Student: The target is the phenylalanine--tRNA ligase beta subunit from Gammaproteobacteria: MHPRLAKALDIDVDVIAFELQLTALVKRALPRAGELSRFPSVRRDLAFLVPEEVSWAALSSSVRTTVGPLLREVQLFDRYVGQGVEPGFKSLAMGLILQDNSRTLTDRDVDAVVADVVAVIEREHRARIRS

The starting nanobody, numbered sequentially, is: QVQLQESGGGLVQPGGSLRLSCAASGRTSSNYGMGWFRQAPGKGREFVASILRYSGITDYTDSVKGRFTISRDNAKNTMYLQMNNLKPEDTATYYCARRLYAGAGYGEEYFDHWGQGTQVTVSS

Tutor: Every structure here, and every gain, loss or lack of change, is computed rather than measured.

Student: What do D59Y and A102P do in the first round?

Tutor: They give a predicted gain and are carried forward. In CDR2, Asp59's salt bridge to target Arg108 gives way to Tyr59 resting against target Ala112. In CDR3, Pro102 lacks alanine's backbone hydrogen bond to target Thr66 but reaches nonpolar Val67 and Val113. Binder Ala104 adds a backbone hydrogen bond to target Asp109. Better hydrophobic packing may help, though neither mutation can be credited alone.

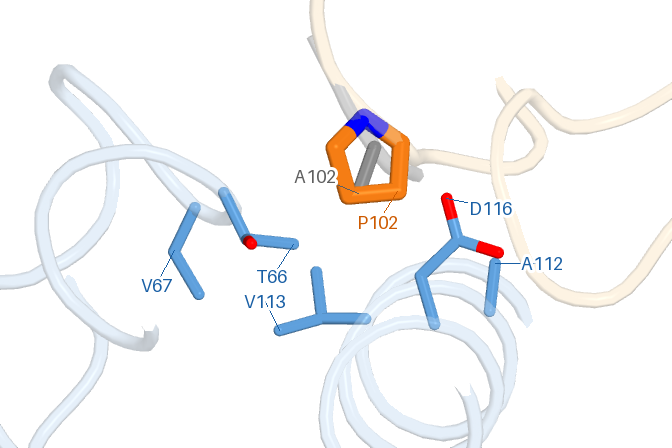
A102P near target Val67 and Val113, with the old binder overlaid on the new pose (old side chain gray, new orange, target blue). The close-ups each come from a single predicted structure, whose polar contacts are dashed; a bond that most other predictions lack is treated as absent in the text.

Student: What about L52R in CDR2?

Tutor: It is predicted to strengthen binding greatly, and joins the current lead. Leucine lay against target Ala112 and Asp116. Arginine keeps the former contact and forms a salt bridge with the latter, probably suiting that carboxylate far better. The pose also shifts: binder Tyr101 leaves target Gly68 and Pro69 for Leu70, and hydrogen-bonds to target Asp100 and Arg103.

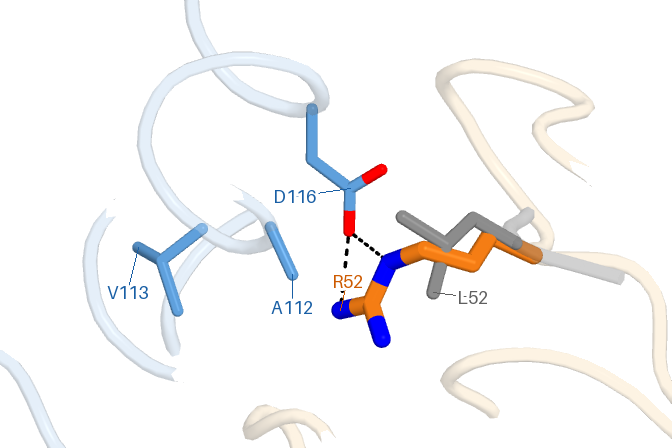
L52R beside target Ala112 and Asp116.

Student: And Y32S, R52K, Y54K and Y110R together?

Tutor: A large predicted loss. The variant cannot be placed reliably, so its contacts are unknown. It gives up the rings that met target Gly68, Thr66 and Val120 and alters Asp116's salt-bridge partner; any of these could matter.

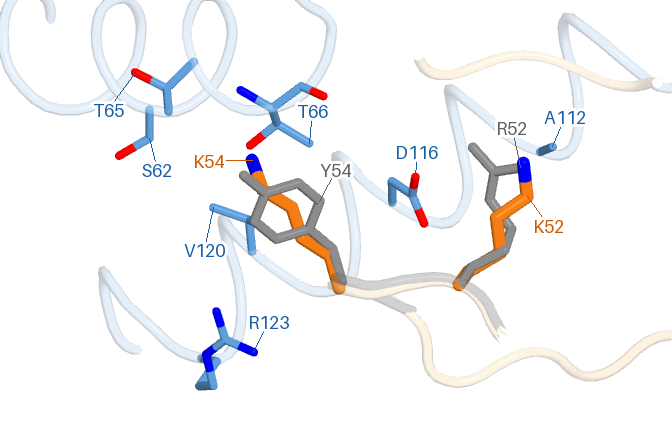
Y54K and R52K, overlaid on the earlier pose, near target Thr66, Asp116 and Val120.

Student: How do L100I, Y101W, G105A and Y106N fare in CDR3?

Tutor: This design is more likely to bind, by the model, and becomes the current lead. Trp101 keeps the hydrogen bond to target Asp100, loses the one to Arg103, and spreads across target Leu70, Arg103, Leu105 and Asp109. Binder positions 100 and 106 make no lasting contact, and 105 only grazes target Asp109. The broader ring is a plausible cause, though it is not tested alone.

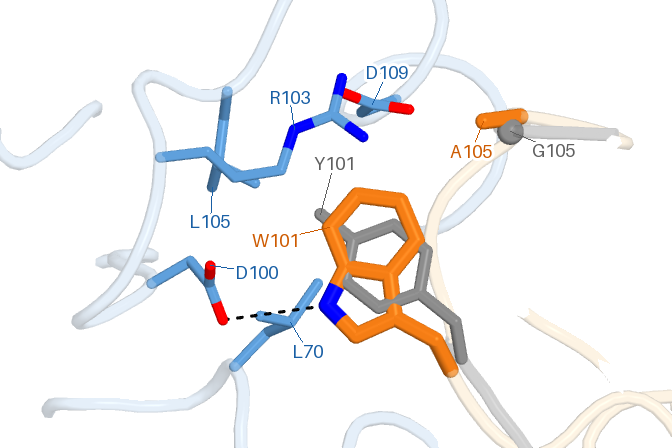
Y101W and G105A near target Leu70, Asp100, Leu105 and Asp109.

Student: What happens with S55D in CDR2?

Tutor: Predicted binding weakens sharply, and no dependable pose emerges. Ser55 sits against target Ala115 and hydrogen-bonds to Asp116 through both backbone and side chain. An aspartate there would probably repel Asp116.

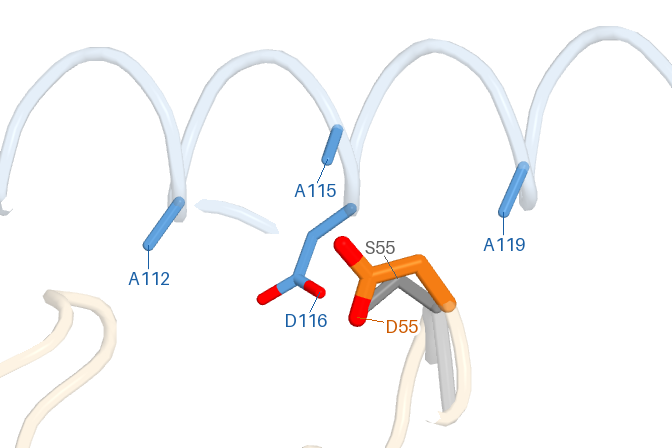
S55D, overlaid on the earlier pose, beside target Ala115 and Asp116.

Student: And R52L, Y54F, I57M and Y110R?

Tutor: The model makes this variant far less likely to bind. Leu52 forfeits the salt bridge to target Asp116, while Phe54 keeps the ring's packing and Met57 meets target Ala115. Arg110 pairs with target Asp100 but lies near positively charged Arg103, and binder Trp101 loses part of its footprint. Reversing the helpful L52R is a likely contributor.

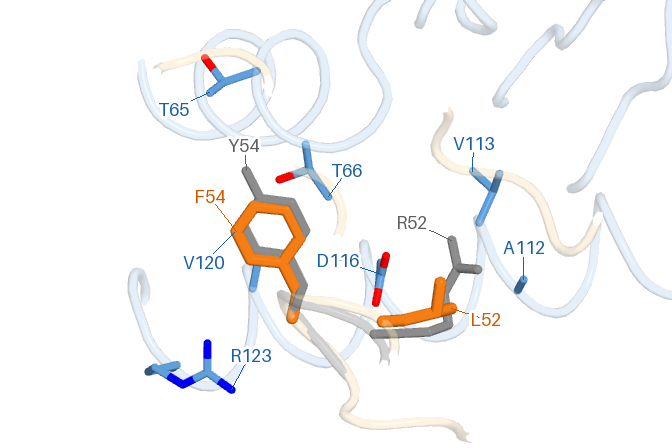
Y54F and R52L near target Thr66, Ala112, Asp116 and Val120.

Student: What comes of Y54I, I57V, P102F and Y110E?

Tutor: A large predicted loss, despite a new salt bridge from Glu110 to target Arg103. Ile54 loses tyrosine's contact with target Val120 and its backbone hydrogen bond to Arg123. Val57 stays peripheral, and Phe102 touches target Pro69 and Leu70, as proline does in the current lead. The missing ring at 54 may be part of the cost.

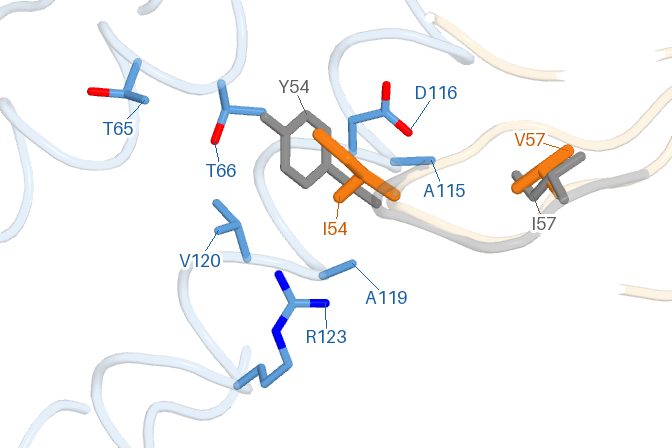
Y54I and I57V near target Ala115, Val120 and Arg123.

Student: How about Y54P with A105L?

Tutor: The pair is predicted to weaken binding greatly. Pro54 touches target Asp116 and Ala119 but no longer Thr66, Val120 or Arg123. Binder Leu105 reaches target Arg103, while binder Tyr110 loses its hydrogen bond to that residue. Either mutation could be responsible.

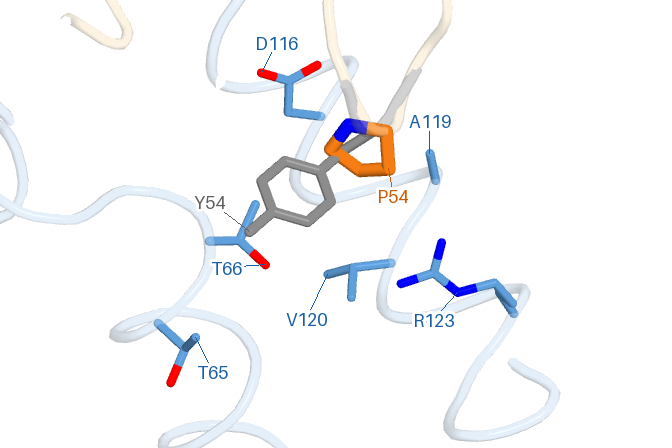
Y54P near target Thr66, Asp116, Ala119 and Val120.

Student: And P102S alone?

Tutor: Binding becomes much less likely, by the model, which finds no trustworthy placement. Pro102 nestles against target Pro69 and Leu70. Serine is polar and more flexible, so it may sacrifice both that packing and the shape of CDR3.

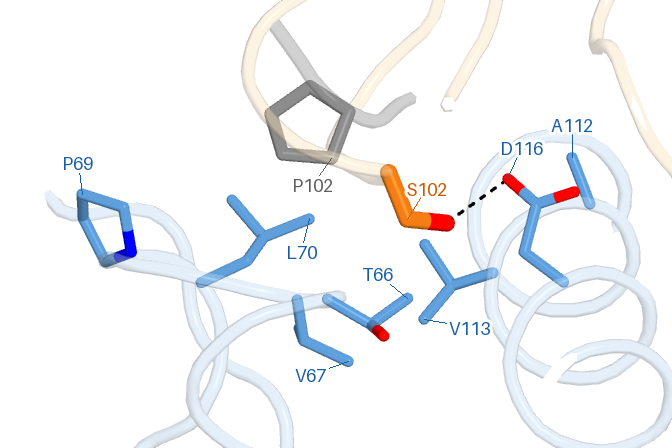
P102S near target Pro69, Leu70 and Val113.

Student: What does R52S do?

Tutor: It brings a large predicted loss. Serine hardly reaches target Asp116, so the salt bridge goes, along with the Ala112 contact. Binder Ser55 also loses its packing against Asp116. This single mutation supports the inference that position 52 needs arginine's reach and charge.

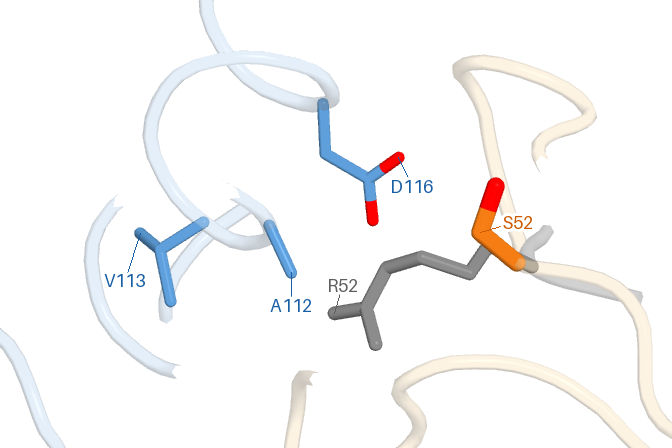
R52S beside target Ala112 and Asp116.

Student: What about Y32F in CDR1?

Tutor: Predicted binding is essentially unchanged, so the current lead keeps tyrosine. Tyr32 only skims the target from Thr65 to Pro69. Phenylalanine settles against Gly68 and Pro69 without evident benefit, suggesting that the hydroxyl matters little.

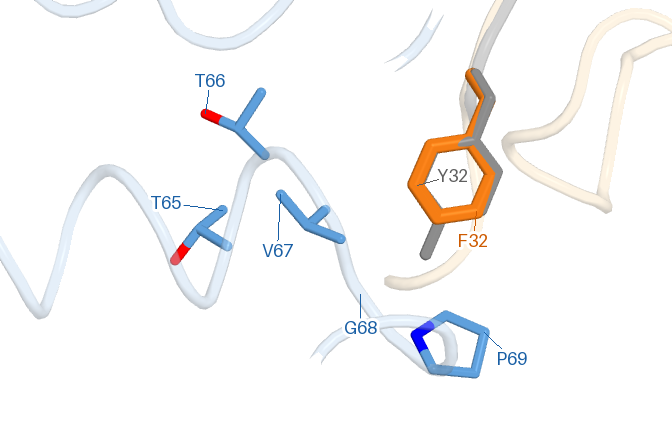
Y32F beside target Gly68 and Pro69.

Student: And R52H, R53D, W101R and Y110D?

Tutor: Together they cause a steep predicted loss. His52 offers target Asp116 a hydrogen bond in place of the salt bridge. Arg101 and Asp110 make no stable contact, abandoning the patch around target Arg103 that the aromatic rings covered. Position 53 has no steady partner before or after. Both CDR2 and CDR3 seem to lose their hold.

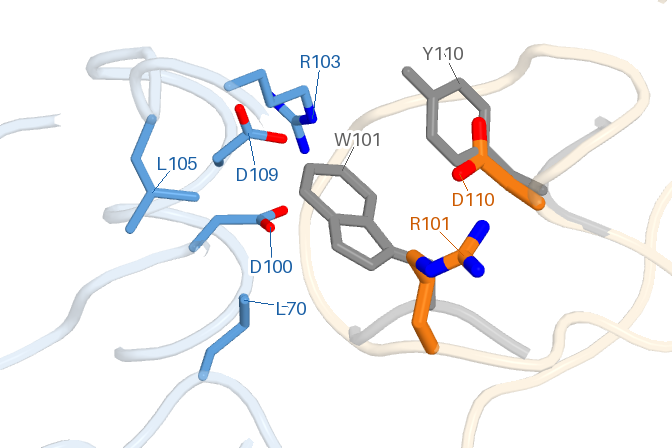
W101R and Y110D near target Leu70, Asp100 and Arg103.

Student: How does the round with S55E and Y110R go?

Tutor: This variant is far less likely to bind, by the model, and its pose is unresolved. Glu55 would put negative charge beside target Asp116, echoing S55D. Arg110 would replace target Arg103's hydrogen-bond partner with a like charge. Repulsion is plausible at either site.

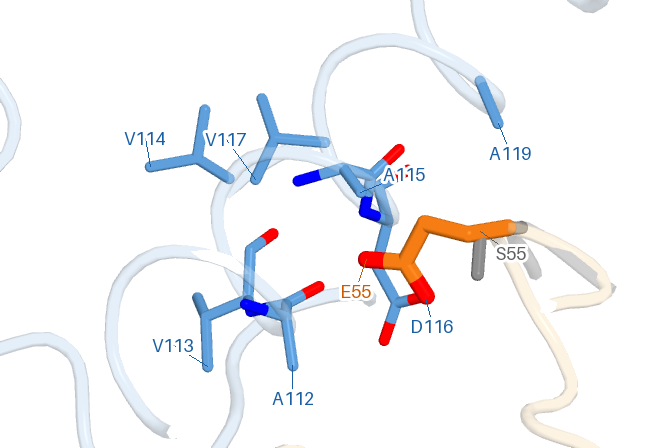
S55E, overlaid on the earlier pose, near target Ala115 and Asp116.

Student: What about Y54F by itself?

Tutor: The predicted effect is neutral, and Tyr54 stays. Phenylalanine preserves the packing against target Thr66, Asp116 and Val120, plus the backbone hydrogen bond to Arg123. The ring therefore seems to matter more than the hydroxyl, and the earlier loss involving Y54F probably arose from the accompanying mutations.

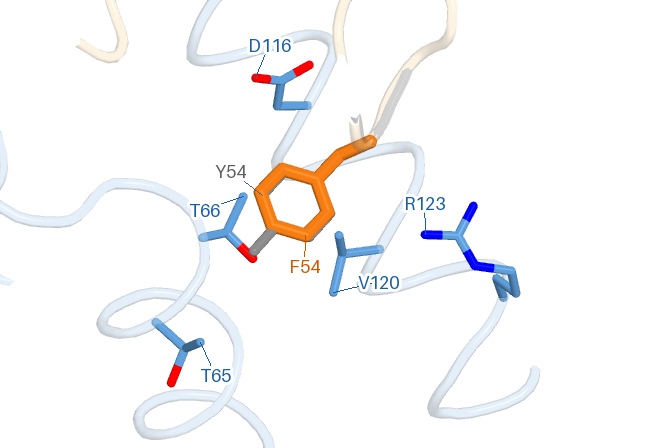
Y54F near target Thr66, Asp116, Val120 and Arg123.

Student: And Y54I, P102W, G103H and A104Y?

Tutor: They are predicted to weaken binding markedly. The pose shifts, and Tyr104 takes over target Arg103, Leu105 and Asp109 from binder Trp101. Ile54 still meets target Thr66 and Val120, Trp102 meets target Pro69 and Leu70, and His103 brushes target Asp100. Contacts remain plentiful and do not readily explain the loss, though displacing Trp101 may contribute.

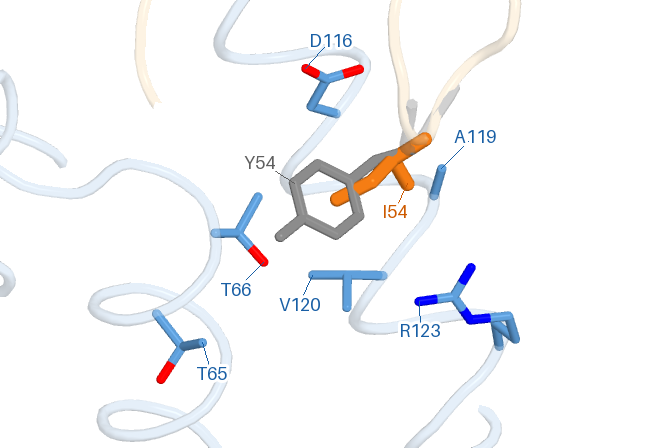
Y54I near target Thr66, Asp116, Ala119 and Val120.

Student: What do R52M and G103F do?

Tutor: They produce a large predicted loss, with no convincing docked arrangement. Methionine cannot form the salt bridge to target Asp116. Phenylalanine may also crowd the spot where binder Gly103 lightly touches target Leu70 and Asp109.

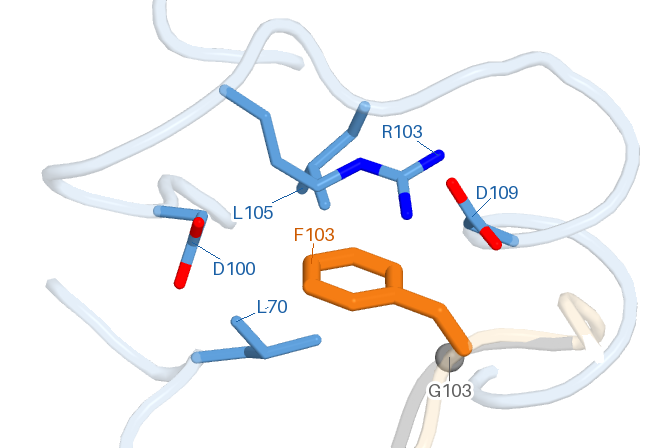
G103F, overlaid on the earlier pose, near target Leu70 and Asp109.

Student: Which design is best overall?

Tutor: The one from the fourth round, carrying L52R, D59Y, L100I, Y101W, A102P, G105A and Y106N. By the model, it is far more likely to bind than the starting nanobody. Its sequence is: QVQLQESGGGLVQPGGSLRLSCAASGRTSSNYGMGWFRQAPGKGREFVASIRRYSGITYYTDSVKGRFTISRDNAKNTMYLQMNNLKPEDTATYYCARRIWPGAANGEEYFDHWGQGTQVTVSS

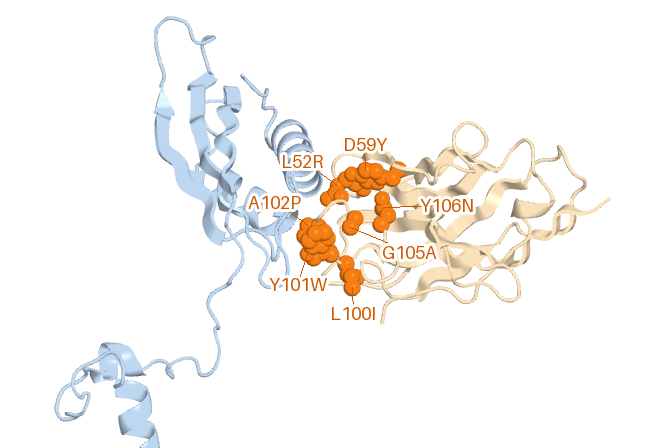
The whole final complex, with the target pale blue, the binder pale orange and side chains that differ from the start as orange spheres.

Student: So what does this target want from a binder?

Tutor: The predictions favor a CDR2 built around target Asp116: arginine at 52 for the salt bridge, a small hydrogen-bonding serine at 55, and tyrosine or phenylalanine at 54 lying across target Thr66 and Val120.

In CDR3, they favor proline at 102 against target Pro69 and Leu70. With less certainty, because these positions only change in groups, they also favor a broad tryptophan at 101 over target Leu70, Asp100 and Leu105, a small residue at 104 with its backbone bonded to target Asp109, and tyrosine at 110 beside target Arg103.

They argue against acidic residues at 55, short or uncharged ones at 52, and serine at 102. Combinations that remove the ring at 54, put a charge at 101 or 110, or add bulk at 102 to 104 also fare poorly.